The target is a PerC family transcriptional regulator from Kluyvera.

Target sequence: MSAEINALIVLAQLNETKGFYRRALRLWREISTHFDADKAQCRLASEKIDNCSLHLRIKSPHDAPAGNDKKQHVERDKLKIQQLLKQGYSIKEVQHMTGRSSAFIYKYNPRSKPIH

Starting nanobody, numbered sequentially along the chain: QVQLQESGGGLVQAGGSLRLSCAVSGSSFIILVTGWYRQAPGKQREFVASILLGGIATYRDSVKGRFTISRDNAKNTVYLQMNSLKPEDTAVYYCNAILVNRGGDFTIYTYWGQGTQVTVSS

Predicted starting complex, target first:
């Protein structure tokens, strides 16, 4: 509801003030995809995602070590993708949240849900 | 364990005043949003007022100017000052708190009180 969105916004701002940009980024992403978020809240979240990402200097996926590290991340990311899709997030939202390709996400889709 | 304890309800004549309190107790937490909802018999629960950690308050239109929400962060208590009460304000009033544990995960938790009866006689 709107109270939950306001709570998430307050928590995200609190984490930014403390310099916890990774935590803040996760919260702003959750806000931007929240069912109850209005246009102004989504715009705010989008601006904050960009700002937090700048502070973190997030590396692209191609900077990640090759081989076994990707395999272990596969199992972690599989479970997260299945959870997010079950909660009703779109494929594009799940790509943004996980950094995985649409092909990877489709591979682990636990059921057919409205996707776009 | 987090517990919400409401107090201050009762019977009052129209035009009168009541002050509701909701004390939030338990282990280490931060209250992000807290407020009041009410439910009259046969009706759905409706929003009355809320207040953010930073002090920004929001009210249902029908209570603006008559009700004032405040919070005491040191006591983890939220208050609802209800003035110029009307029979239409008769309901069970529930406090609500949305909080996070100071331990630093991102999970928010929502808690409700058990409710306090407010009865406004004409």

All structures and binding effects here are computed predictions, and experiments might show something different.

Round 1 makes the nanobody substitution I98->V, and predicted recognition of the target is far poorer than in the starting design. I98, in CDR3, rests against target A3 and A7, whereas the valine variant has no reliable bound pose. Valine is one carbon smaller and may not reach these short alanines. The starting design remains the template, the best design so far, on which each round builds.

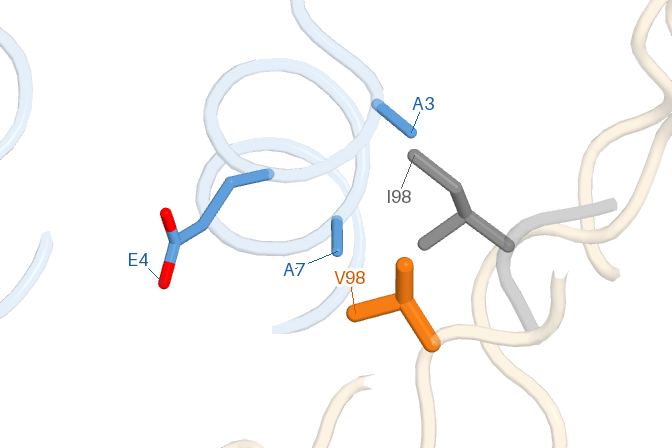
I98->V near target A3, E4 and A7, with the old side chain gray, the new one orange and target residues blue. Only one of the repeated predictions is pictured each time, with dashes for its possible hydrogen bonds; the text counts only contacts that most of the models share.

In round 2, L32->W + I98->F, when placed in the template, shifts predicted binding sharply for the worse. L32, in CDR1, lies against target A7, V10 and L11, sharing A7 with the binder's I98. With both aromatic rings present, the model cannot place the nanobody convincingly. Crowding against the target helix is plausible, though either substitution could be responsible.

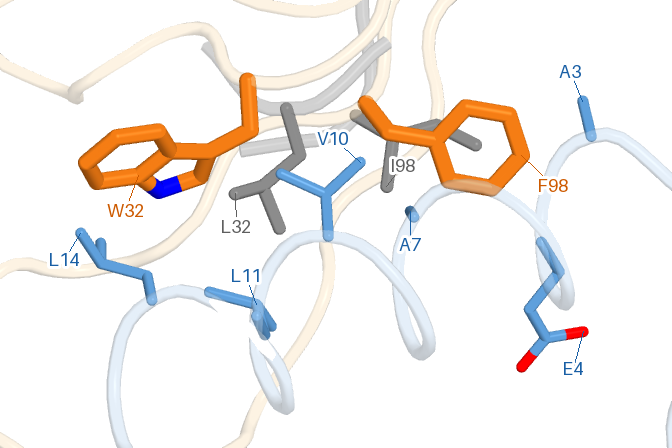
L32->W + I98->F with target A3, E4, A7, V10, L11 and L14.

Round 3 tries V33->L + I98->L, and the prediction flags a large affinity loss. V33, in CDR1, contacts target N6 and A7, beside the alanines covered by the binder's I98. The variant yields no dependable complex. Both positions stay hydrophobic but lose their branch at the beta carbon, so shape may matter here as well as greasiness.

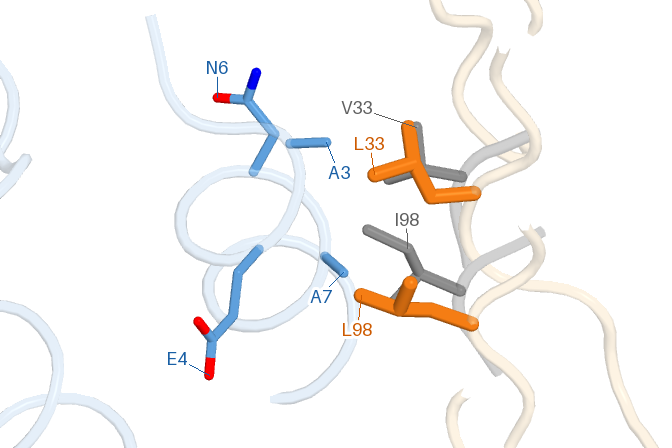
V33->L + I98->L beside target A3, E4, N6 and A7.

When V33->W + F106->A is modeled in round 4, the complex is strongly destabilized. F106, in CDR3, leans on a second helical patch of the target, formed by R23, R26 and L27. The new contacts are uncertain. Alanine removes the ring covering that patch, while tryptophan may be too large for the space beside target N6 and A7.

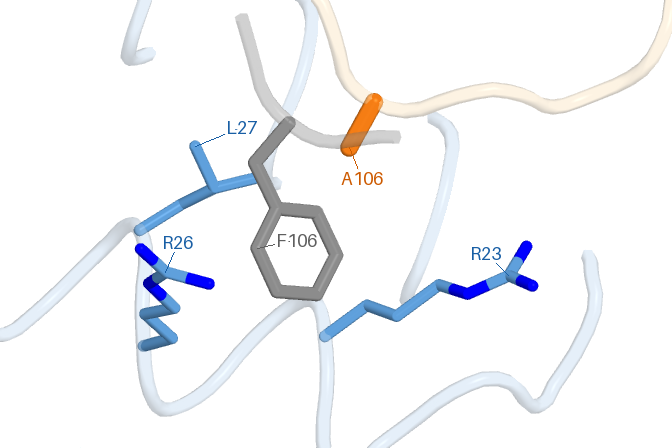
F106->A laid onto the template's pose, with target R23, R26 and L27.

As for L32->Q + L52->P in round 5, the nanobody is predicted to bind far worse. L52, in CDR2, touches target N6 and V10, so both replaced leucines help cover V10. No trustworthy pose emerges without them. Glutamine brings a polar amide to a nonpolar surface, and proline restricts the backbone and could distort CDR2.

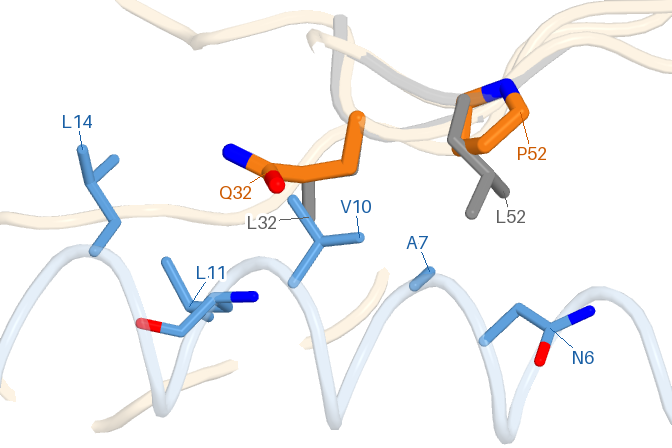
L32->Q + L52->P laid onto the template's pose, near target N6, A7, V10, L11 and L14.

In the I30->M + V100->D variant of round 6, predicted recognition is much poorer than in the template. I30, in CDR1, only grazes target L14, while V100, in CDR3, sits against target L11. The variant's placement is unresolved. Burying aspartate's charge against a leucine seems the likelier problem, but the methionine is not tested separately.

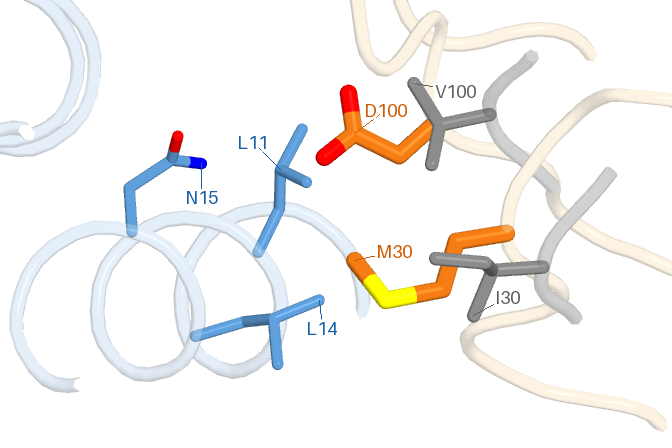
I30->M + V100->D overlaid on the template's pose, with target L11, L14 and N15.

In round 7, putting I98->G + F106->E into the template gives a large unfavorable shift in computed binding. The original side chains meet separate target patches, A3 and A7 for I98 and R23, R26 and L27 for F106, and the variant has no clear binding mode. Glutamate could in principle suit the arginines, but glycine removes an entire packing side chain and loosens the backbone. This round cannot separate the two effects.

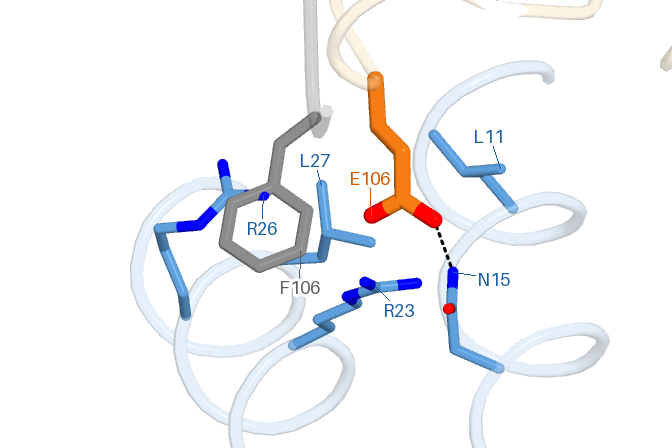
F106->E with target L11, N15, R23, R26 and L27.

Round 8 tries I108->L, and the prediction suggests little or no change in affinity. Either isomer at this CDR3 position packs against target L8. Elsewhere, the binder's F106 gains target L11 and loses R26, and the binder's L52 loses target N6. Position 108 seems to tolerate a reshaped hydrophobic side chain, but with no clear gain the template keeps isoleucine.

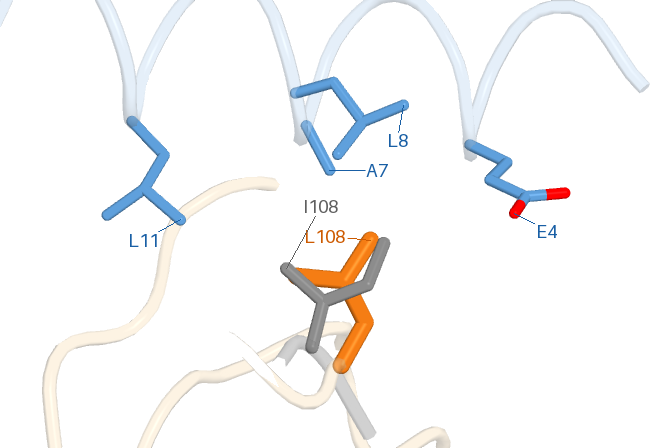
I108->L beside target E4, A7, L8 and L11.

When V33->L + L52->I is modeled in round 9, the complex is greatly destabilized. In the template both residues touch target N6, with V33 also meeting A7 and L52 meeting V10. These substitutions look conservative, yet the model finds no convincing arrangement. An extra carbon or a moved branch may be enough to spoil a close fit.

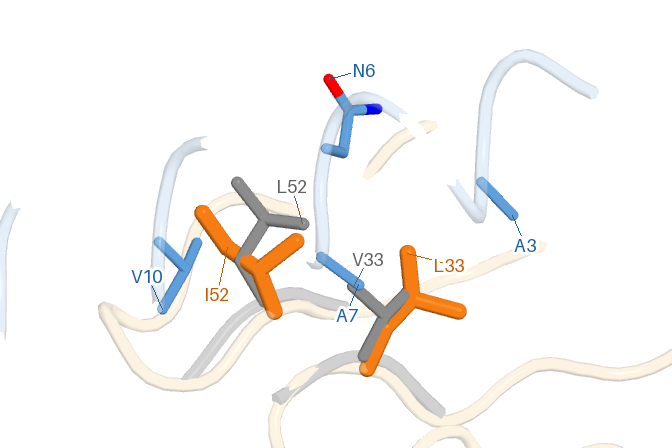
V33->L + L52->I laid onto the template's pose, with target A3, N6, A7 and V10.

As for L32->F + I108->D in round 10, the nanobody ends up with much weaker predicted binding. The two original residues together cover target A7, L8, V10 and L11, an entirely nonpolar set, and their replacements cannot be located reliably. A rigid ring may fit poorly at position 32, and aspartate would probably give up water near target L8 with little in return.

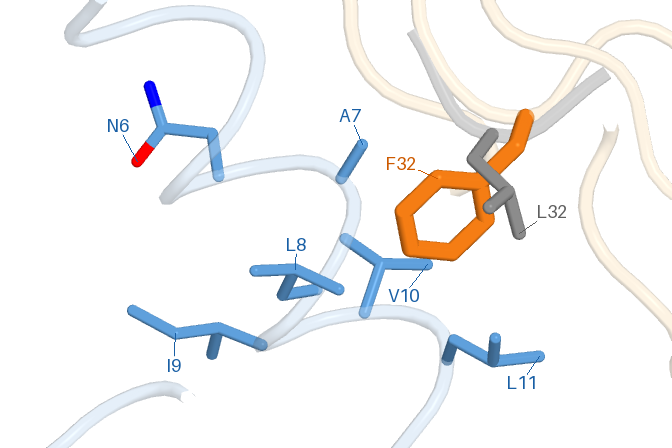
L32->F overlaid on the template's pose, with target N6 through L11.

In round 11's L32->Q variant, computed recognition of the target is far poorer than in the template. Leucine's packing against target A7, V10 and L11 gives way to an uncertain pose. This isolates one half of round 5 and shows that the glutamine alone is enough for a large predicted loss. Since the two side chains are similar in size, polarity is the likely cause.

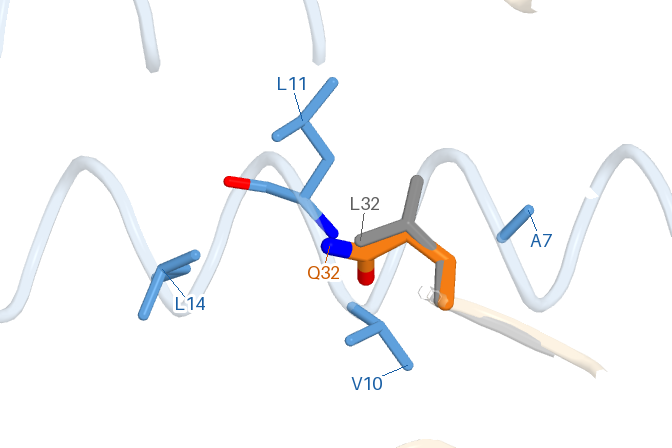
L32->Q laid onto the template's pose, near target A7, V10, L11 and L14.

In round 12, I30->V + L32->M, placed in the template, shifts predicted binding strongly for the worse. I30 has only a glancing contact with target L14, whereas L32 engages A7, V10 and L11, and the variant gives no dependable contacts to compare. Methionine is nonpolar but unbranched and flexible, so it may fill leucine's place poorly. The valine could also contribute.

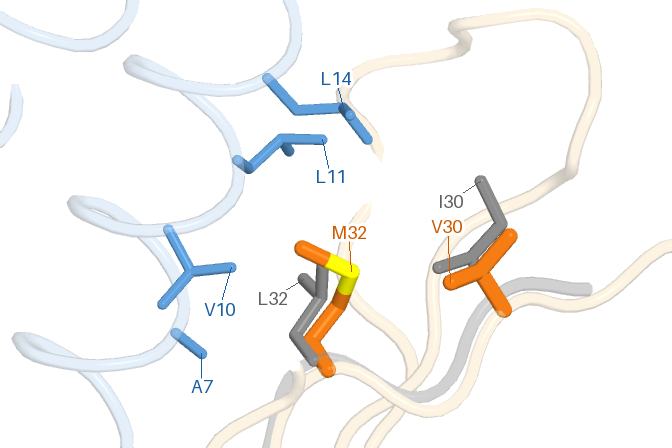
I30->V + L32->M overlaid on the template's pose, with target A7, V10, L11 and L14.

Round 13 tries L32->Y + L52->N, and the model flags a steep drop in affinity. The two binder leucines around target V10 are again replaced, and again no settled pose results. Tyrosine adds bulk and a hydroxyl, while asparagine roughly keeps leucine's outline but is polar. Either could disrupt the nonpolar packing.

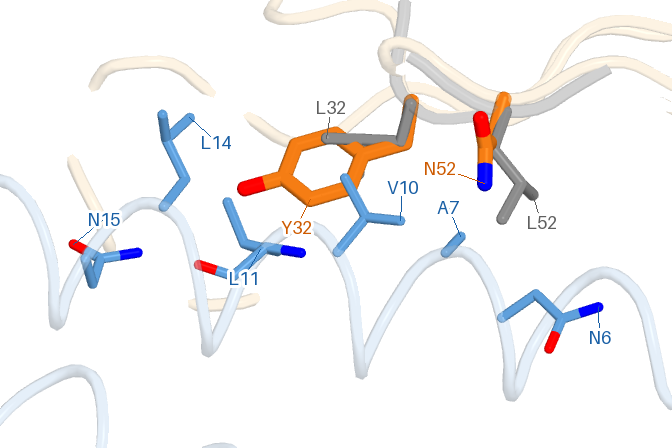
L32->Y + L52->N laid onto the template's pose, with target N6, A7, V10, L11, L14 and N15.

When I30->V + L53->W is modeled in round 14, the complex is severely destabilized. L53, in CDR2, is a third binder leucine touching target V10, and I30 lies at the margin near target L14. How the variant would sit is unclear. Tryptophan may overcrowd the leucine cluster, but I30->V also appears in round 12 and cannot be assumed harmless.

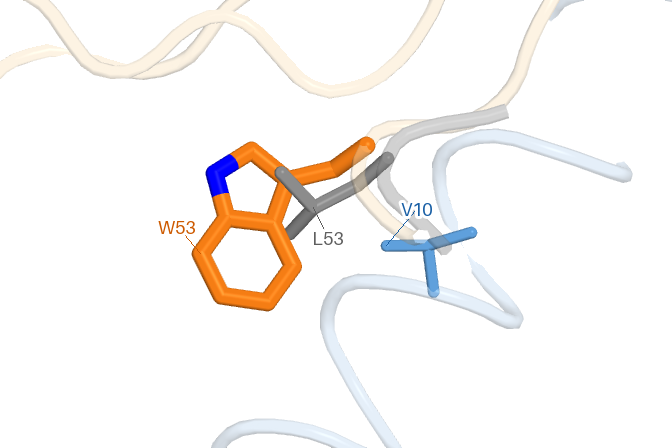
L53->W next to target V10.

As for F106->V + I108->A in round 15, the nanobody is expected to bind far worse. F106 covers target R23, R26 and L27, and I108 covers target L8. With both shortened, no credible complex is found. The smaller side chains probably leave this part of CDR3 with too little surface against the target. The template is still the starting design.

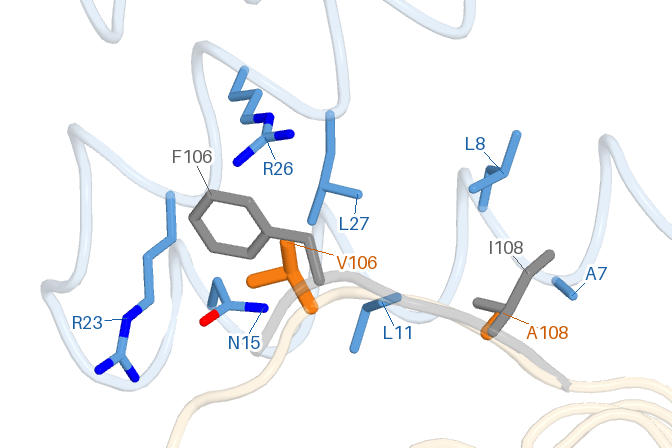
F106->V + I108->A overlaid on the template's pose, with target residues including L8, R23, R26 and L27.

In the D105->L variant of round 16, predicted recognition is greatly improved over the template. D105, in CDR3, has no consistent contact with the target. Leucine there nestles against target K18 and F20 and makes a backbone hydrogen bond with target N15. Lysine is charged only at its tip, so its hydrocarbon stem, like the phenylalanine ring, is a reasonable partner for leucine. That packing may in turn hold the loop where the hydrogen bond can form. This variant becomes the template.

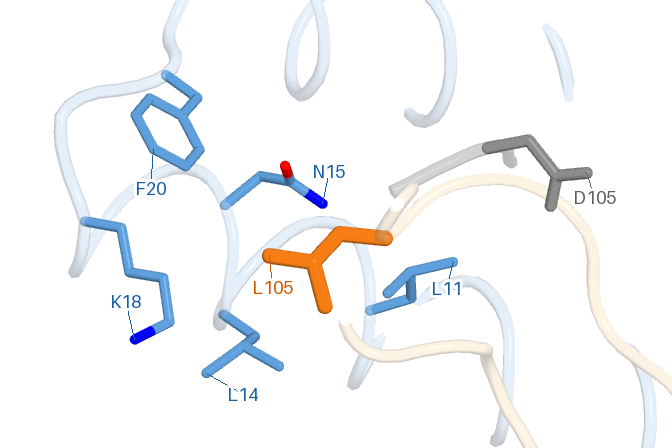
D105->L, with the old binder laid onto the new pose, near target L11, L14, N15, K18 and F20.

In round 17, F106->E + T107->R, when placed in the new template, shifts predicted binding favorably. In that template F106 rests on target R26 and L27. Glutamate instead lies along target R23 and forms salt bridges with both R23 and R26, while neither threonine nor arginine at binder position 107 keeps a steady hold on the target. Charge pairing is the natural explanation, although an indirect contribution from R107 is possible. F106->E also appears in round 7, which suggests that the loss there owes more to I98->G, bearing in mind that the templates differ. Both of this round's substitutions are carried forward.

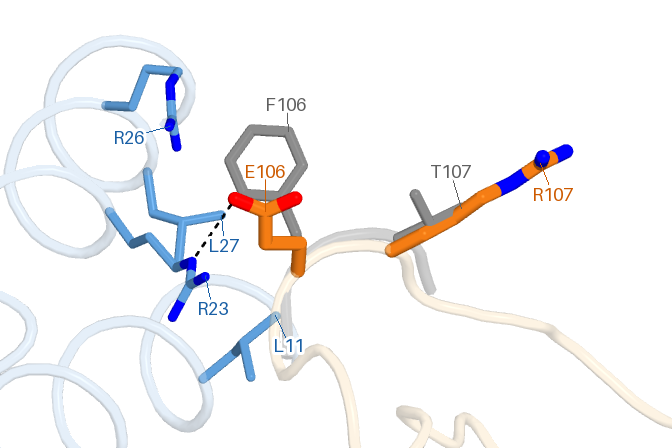
F106->E + T107->R with target L11, R23, R26 and L27.

Round 18 tries S28->G + V100->A, and the prediction flags an affinity gain. Position 28, in CDR1, makes no lasting target contact before or after, and alanine at position 100 keeps valine's contact with target L11. The new contacts arise elsewhere: the binder's L105 reaches target L11, and its I108 reaches target E4 and A7. A smaller residue at 100 may let CDR3 settle closer to the helix, while the contacts do not explain any effect of the glycine. Both substitutions are kept.

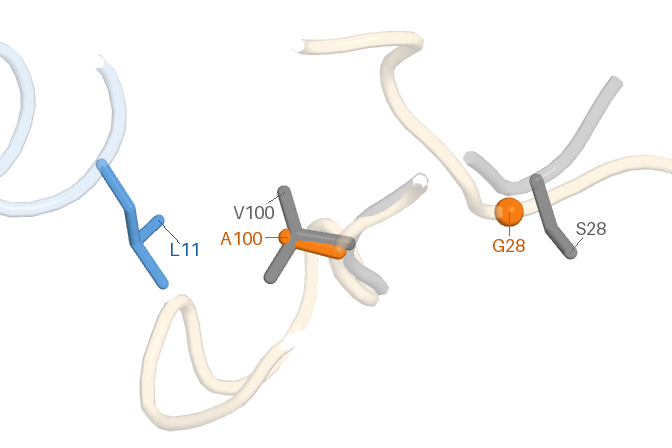
S28->G + V100->A, with target L11 drawn.

The best design overall carries S28->G + V100->A + D105->L + F106->E + T107->R. It has a confidently modeled interface and is predicted to bind far better than the starting nanobody.

Final sequence: QVQLQESGGGLVQAGGSLRLSCAVSGSGFIILVTGWYRQAPGKQREFVASILLGGIATYRDSVKGRFTISRDNAKNTVYLQMNSLKPEDTAVYYCNAILANRGGLERIYTYWGQGTQVTVSS

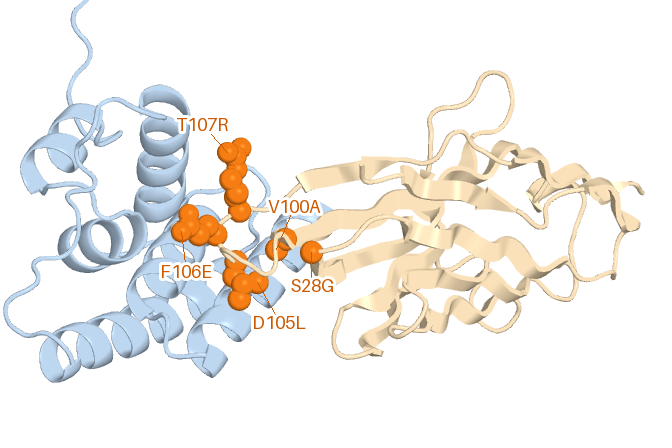
The whole final complex, with the target pale blue, the binder pale orange and the side chains that differ from the start as orange spheres.

Against this target, the predictions favor a closely fitted aliphatic core over the helical surface running from target A3 to L11. The binder's L32, L52 and L53 gather around target V10, its V33 covers N6 and A7, and its I98 covers A3, E4 and A7. A small nonpolar residue at position 100 suits target L11, and either isoleucine or leucine at 108 suits target L8.

Beyond that core, they favor a CDR3 that combines nonpolar packing with polar pairing. In the final model, the binder's L105 lies against target L11, L14 and K18 and keeps its backbone hydrogen bond with N15. Target R23 receives a backbone hydrogen bond from the binder's G104 and a salt bridge from its E106, which supports an acidic residue at 106, although the bridge to target R26 is no longer seen.

The clearest things to avoid are glutamine at 32 and valine at 98, each strongly disfavored on its own. Paired substitutions also argue, less specifically, against aromatic bulk, polar groups or altered branching in the core, aspartate at 100 or 108, and shrinking 106 and 108 to small nonpolar residues together. The predictions favor preserving L32, V33, L52, L53 and I98 while adapting the middle of CDR3 to the target's neighboring hydrophobic surface and arginines.